The target was a YdhG-like domain-containing protein.

Target sequence: MLESTIIEEYILAQTKDIQPRLTSVYHTIKAVMPDAAEKISYQMPTFWQHRNLIHFAAFKNHIGLYPGGTATTVFADQLTGYKTGKGSIQLPNDAPLPLALITDIARWCLAHNTQA

Starting nanobody, numbered sequentially along its chain: EVQLVESGGGLVQPGGSLRLSCAASGFTFSDYAMSWVRQAPGKGLEWVATIMEDGDDKYYVDSVKGRFTISRDNAKKSLYLQMNSLRAEDTAVYYCARFDFEKDSGDVESAFAHRGQGTLVTVSS

Predicted structure:
Amino acid sequence: MLESTIIEEYILAQTKDIQPRLTSVYHTIKAVMPDAAEKISYQMPTFWQHRNLIHFAAFKNHIGLYPGGTATTVFADQLTGYKTGKGSIQLPNDAPLPLALITDIARWCLAHNTQA
Amino acid sequence: EVQLVESGGGLVQPGGSLRLSCAASGFTFSDYAMSWVRQAPGKGLEWVATIMEDGDDKYYVDSVKGRFTISRDNAKKSLYLQMNSLRAEDTAVYYCARFDFEKDSGDVESAFAHRGQGTLVTVSS
Repeated sequence: MLESTIIEEYILAQTKDIQPRLTSVYHTIKAVMPDAAEKISYQMPTFWQHRNLIHFAAFKNHIGLYPGGTATTVFADQLTGYKTGKGSIQLPNDAPLPLALITDIARWCLAHNTQA
Repeated sequence: EVQLVESGGGLVQPGGSLRLSCAASGFTFSDYAMSWVRQAPGKGLEWVATIMEDGDDKYYVDSVKGRFTISRDNAKKSLYLQMNSLRAEDTAVYYCARFDFEKDSGDVESAFAHRGQGTLVTVSS
């Protein structure tokens, strides 16, 4: 699919060291929302269905995950070990990825019925 | 109440430099990614750059990469944009914006609804 290709191209443009981690995040979110459109917004891989549902991106020392402020509030208890902002989560490169938590957050984002 | 006040715009020749500043108040500045967006005459709003909450991670639209540097000072609740090697195509009103990921419908205006009055940058011979 051409839209999966654009996020894969983003991943291949990153340093080889981070590509497996980015691929894991990508596949985890895609498994939750296979029908969402895939695009690049603000230089970030993005899953879109009627609105931008969730972004992720490679940074120097972490992967940024952007599910929105309502999601970070709902999941606050499970996020106490991570640096967070309003709508953002930092997943450090030197720690295991919380794939089950990413799955749960992505499911919440998809099920949230705020429509444009 | 969210308040964002931009300054530092002006008239500059091609190849010149400007430094934009933004004073923020009415929210916890260090909790938010911050962005610069711009609007050229007769055009829609264009995303220019984003800096993450800790100030180390930065993204730029391809057309300004290598020429513009976004920075922030969380202690002073301030956002900056250093603009070098300016070109006529950079002429626009520049806005300091809070990046509201949750409100983003896919349109730049939805993600950057909290922005200041803007500061005009004119790049002309």

All structures and binding effects described here came from computation, and none was measured.

When D104S was introduced into the binder's CDR3, the prediction was looser binding. The aspartate had rested against target Y42 and N52 and hydrogen-bonded to both. Serine still bonded to N52 but lost Y42, and the neighbouring binder S105 lost its backbone hydrogen bond to target W48. Serine was probably too short to bridge the two target loops.

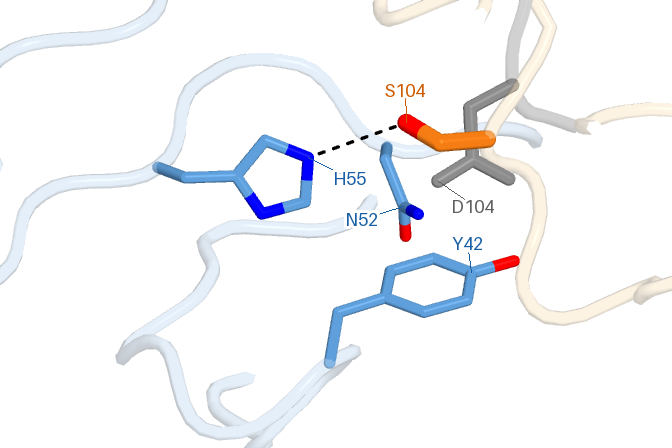
Binder edit D104S, with the old side chain in gray, the new one in orange and target Y42, N52 and H55 in blue. These views use one predicted model apiece and draw its polar contacts as dashes; the text counts only contacts that most of the models share.

D104A, set against the parent sequence, was predicted to be weaker. Alanine lay against target R51 and kept none of the aspartate's interactions with target Y42 and N52. A methyl group cannot form hydrogen bonds, and the new contact apparently did not repay their loss.

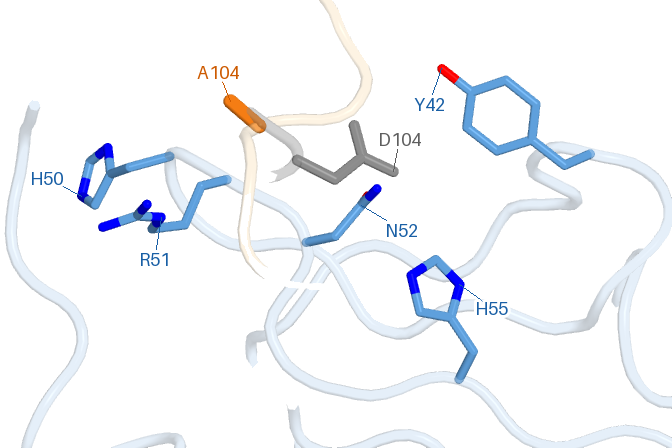
Binder edit D104A, with target Y42, R51 and N52.

For the F99M mutant, in CDR3, binding was expected to be far weaker than the parent sequence's. Methionine touched target Y42, as phenylalanine had, but the surroundings shifted. Binder F101 gained contact with Y42 while binder W47 lost it, binder D57 lost its hydrogen bond to target H62, and binder Y59 left target A57. A rigid ring may have positioned the binder against Y42 in a way that a flexible chain could not.

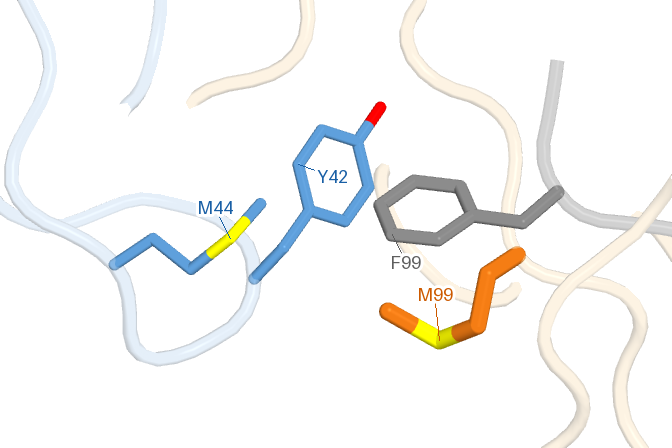
Binder edit F99M, with target Y42 and M44.

As long as M52L was included in CDR2, the binder was predicted to underperform the parent sequence. Leucine kept methionine's contact with target Y66 and added target F59, while binder Y59 lost touch with target A57. The branched side chain may have fitted this aromatic surface less comfortably, although the contacts gave no clear cause.

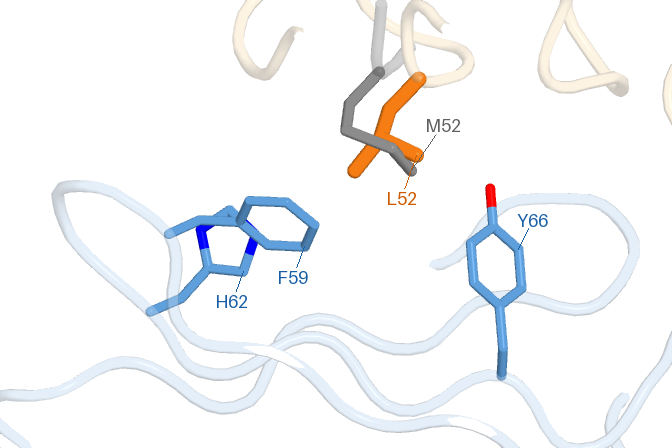
Binder edit M52L, with target F59, H62 and Y66.

With D104Q in place, the parent sequence remained the better predicted binder. Glutamine only grazed target R51 and N52, without the aspartate's hydrogen bonds, and binder E102 drew away from target G68 and G69. Binder F101 gained a contact with target G87. Since serine, alanine and glutamine all fell short, the site probably depended on aspartate's particular combination of length and charge.

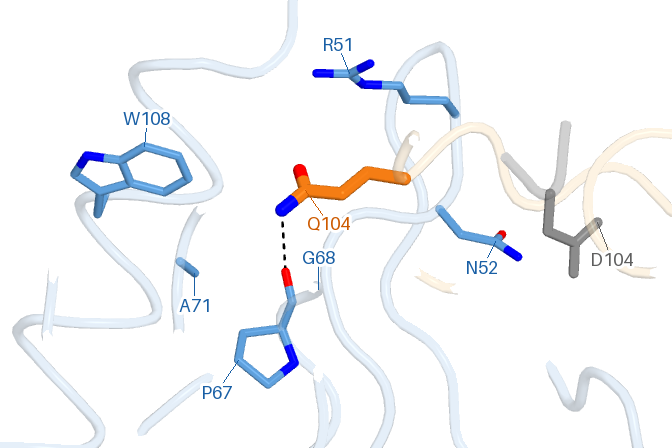
Binder edit D104Q, with the old binder laid onto the new pose, and target R51, N52 and G68.

D54Y, in CDR2, seemed to enhance predicted affinity. The aspartate had formed a salt bridge with target K83. Tyrosine instead lay along target K83, T84 and G85 and hydrogen-bonded to the T84 backbone, while binder D56 gained a hydrogen bond to target Q90. In exchange, binder D31 lost its backbone bond to target K86, and binder E102 its packing against target G69 and T70. Exposed salt bridges often contribute little because water competes for both charges, so covering the loop may have been worth more. This mutant became the parent sequence.

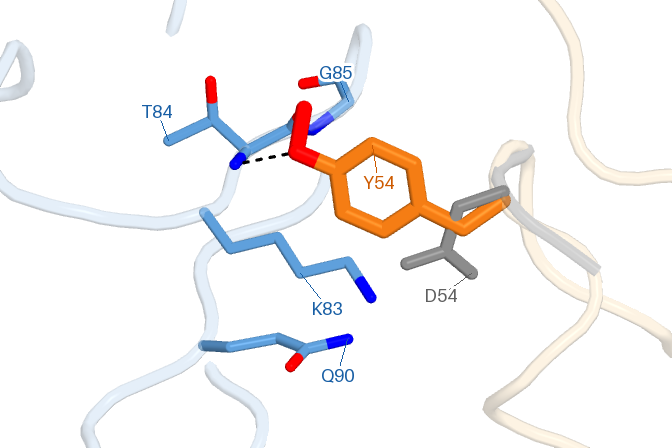
Binder edit D54Y, with the old binder laid onto the new pose, and target K83, T84, G85 and Q90.

Introducing F99K gave looser computed binding. Lysine still met target Y42, and binder D31 and Y32 gained contacts with target K86. However, binder Y54 slipped from target T84, and binder D57 and Y59 lost interactions with target Y66. As with methionine, merely reaching Y42 appeared to be no substitute for an aromatic ring, and partly burying a charge may have carried its own cost.

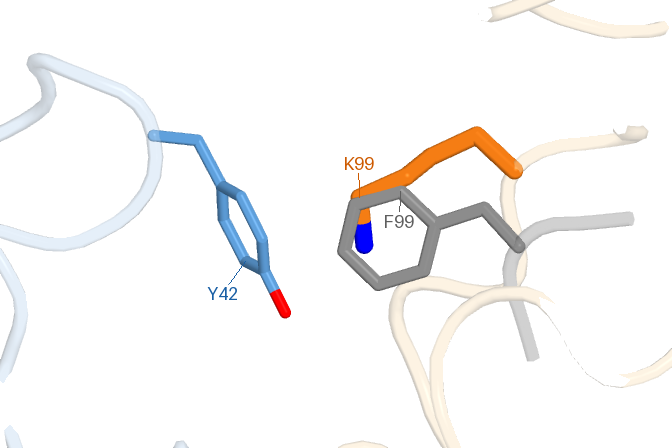
Binder edit F99K, with target Y42.

Y54I and the parent sequence were predicted to be about equivalent. Isoleucine covered the same target stretch, K83 to G85, and reached target Q90, but lacked the hydrogen bond to the T84 backbone. This suggested that a bulky, largely nonpolar side chain mattered more here than that particular bond. Tyrosine was retained.

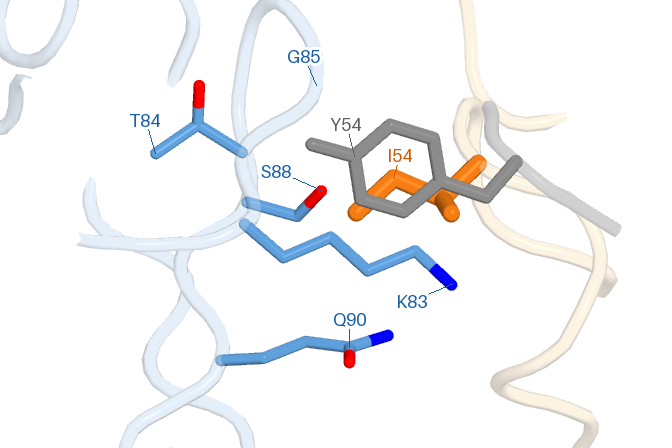
Binder edit Y54I, with target K83, T84, G85 and Q90.

For the Y59I mutant, in CDR2, binding was expected to be stronger than the parent sequence's. The tyrosine had touched target M44, A57, F59 and Y66 and hydrogen-bonded to Y66. Isoleucine kept M44 and F59, added target Q43 and gave up the rest. A compact hydrophobic side chain may have seated better on this patch, with fit outweighing reach. The edit joined D54Y in the parent sequence.

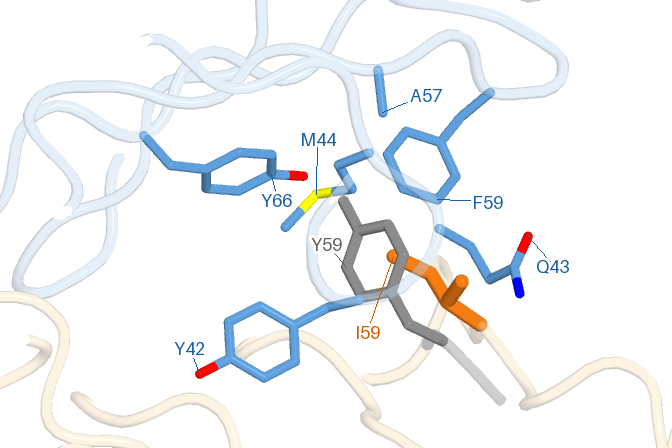
Binder edit Y59I, with target Q43, M44, A57, F59 and Y66.

As long as it carried D57Y in CDR2, the binder was predicted to fall far short of the parent sequence. The aspartate had sat against target F59 and H62 and hydrogen-bonded to the histidine, whereas tyrosine kept only F59. Nearby, binder M52 gained contact with target F59, and binder Y54 shifted from target T84 to Q90. The likely cost was the loss of a short polar partner for H62, perhaps compounded by crowding.

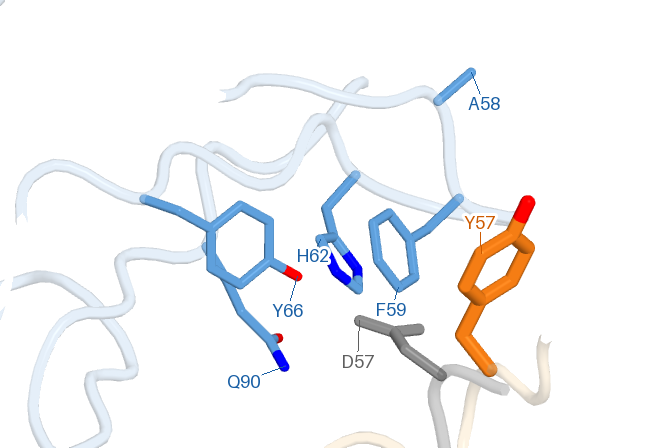
Binder edit D57Y, with target F59, H62, Y66 and Q90.

When S105Y was made in CDR3, the mutant roughly matched the parent sequence in predicted binding. The hydrogen bond to target W48 survived, as it came from the binder's backbone. The ring added contacts with target R51 and the terminal A116, but these may have been too exposed or mobile to help. Serine stayed.

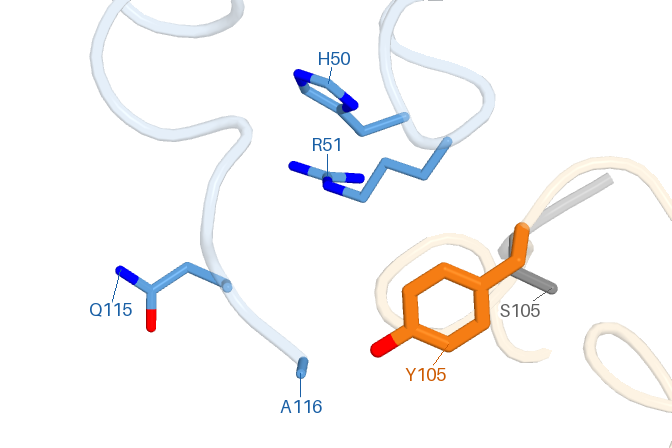
Binder edit S105Y, with target H50, R51 and A116.

G106S, in CDR3, appeared to diminish modelled affinity. Glycine had only brushed target K39, W48 and N52, and serine made a hydrogen bond to K39. However, binder D104 turned from target Y42 to H55, and binder F101 lost its contact with that histidine. Glycine permits backbone shapes that other residues resist, so the new bond may have come at the price of a distorted loop.

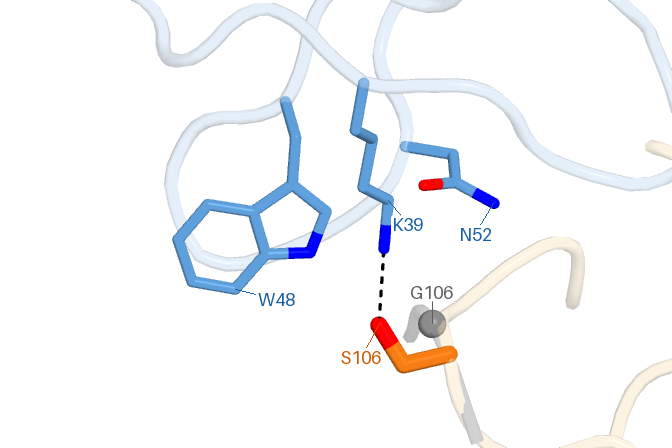
Binder edit G106S, with target K39, W48 and N52.

When A111L was introduced into CDR3, looser binding was predicted. Alanine had scarcely reached target Y42, and leucine pressed against it. Binder D104 again lost Y42 and bonded to target H55, while binder S105 lost its backbone bond to target W48. The added bulk probably displaced a more valuable set of polar contacts.

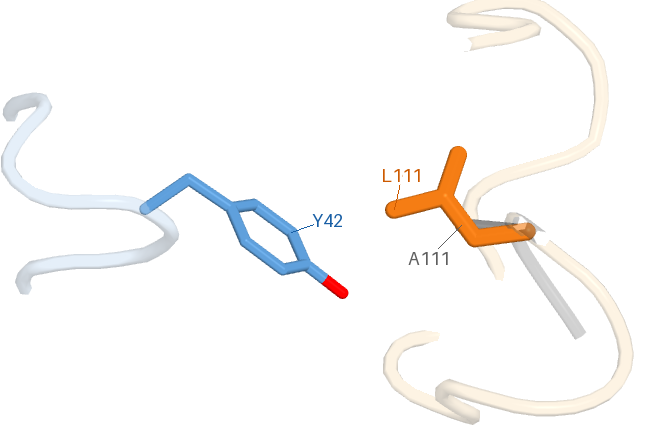
Binder edit A111L, with target Y42.

D56R, in CDR2, was weaker in predicted binding than the parent sequence. The aspartate had hydrogen-bonded to target Q90. Arginine lost that bond and placed a positive charge close to target K83, so repulsion probably added to the penalty.

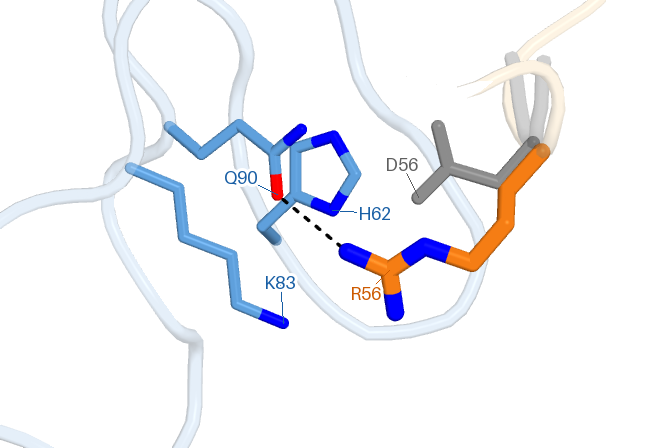
Binder edit D56R, with target H62, K83 and Q90.

For the E102S mutant, in CDR3, the expectation was weaker binding than the parent sequence's. Glutamate had lain over target G68 and G69 and hydrogen-bonded to the backbone of G69 and T70, at the start of a helix. Free backbone NH groups make such a site well suited to a carboxylate. Serine, presumably too short to reach it, made only a backbone hydrogen bond to target R51.

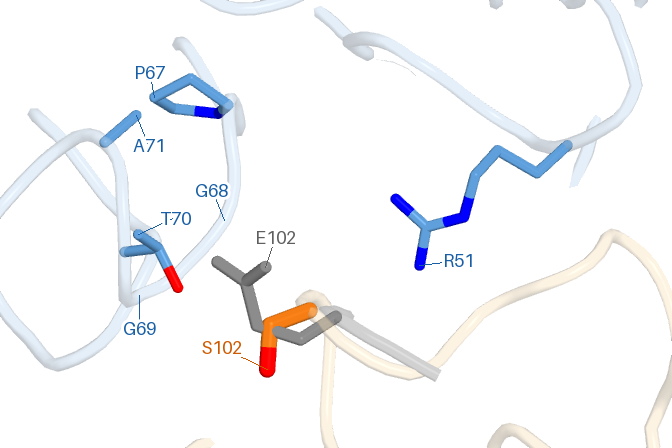
Binder edit E102S, with target R51, G68, G69 and T70.

With A113P included in CDR3, the binder was predicted to track the parent sequence closely. Neither alanine nor proline made lasting contact with the target, and the loop apparently tolerated the stiffer backbone. The edit was not carried forward.

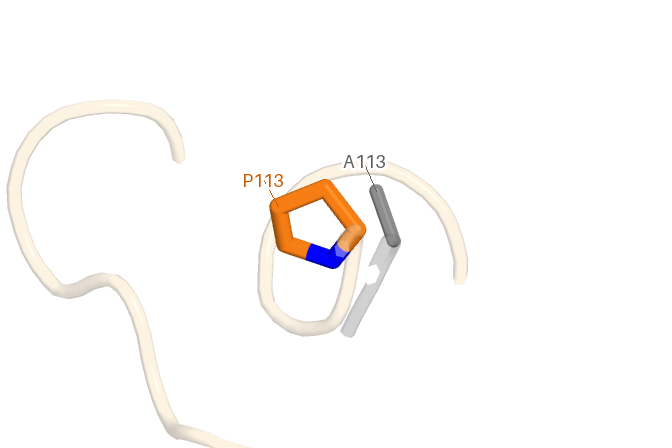
Binder edit A113P, with no target residue close enough to be drawn.

The best design overall carried D54Y and Y59I. It was predicted to bind better than the starting nanobody, and its interface was modelled with confidence.

Final sequence: EVQLVESGGGLVQPGGSLRLSCAASGFTFSDYAMSWVRQAPGKGLEWVATIMEYGDDKIYVDSVKGRFTISRDNAKKSLYLQMNSLRAEDTAVYYCARFDFEKDSGDVESAFAHRGQGTLVTVSS

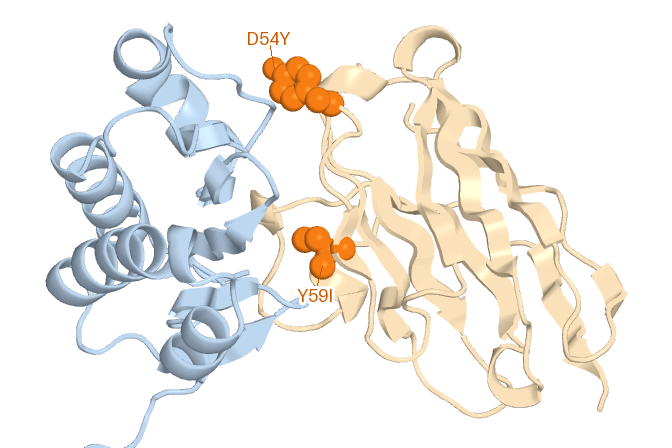
The whole final complex, with the target in pale blue, the binder in pale orange and the side chains that differ from the start as orange spheres.

The predictions favored a binder whose CDR2 combined hydrophobic cover with short acidic side chains. Binder position 54 did best with tyrosine or isoleucine along the target's K83 to G85 loop, and position 59 with isoleucine against target Q43, M44 and F59. Aspartates suited binder positions 56 and 57, facing target Q90 and H62, and methionine was preferred to leucine at position 52, beside target Y66.

In CDR3, the predictions favored the residues already present: aromatic F99 against target Y42, the long carboxylate of E102 at the start of the target helix, and the short carboxylate of D104 between target Y42 and N52. Binder positions 105 and 113 tolerated the edits tried, without benefit. The changes most strongly disfavored were methionine at binder position 99 and tyrosine at 57. The predictions also argued against lysine at 99, a positive charge near target K83, and added bulk at binder positions 106 and 111, where a new local contact came with the loss of the bond between binder D104 and target Y42.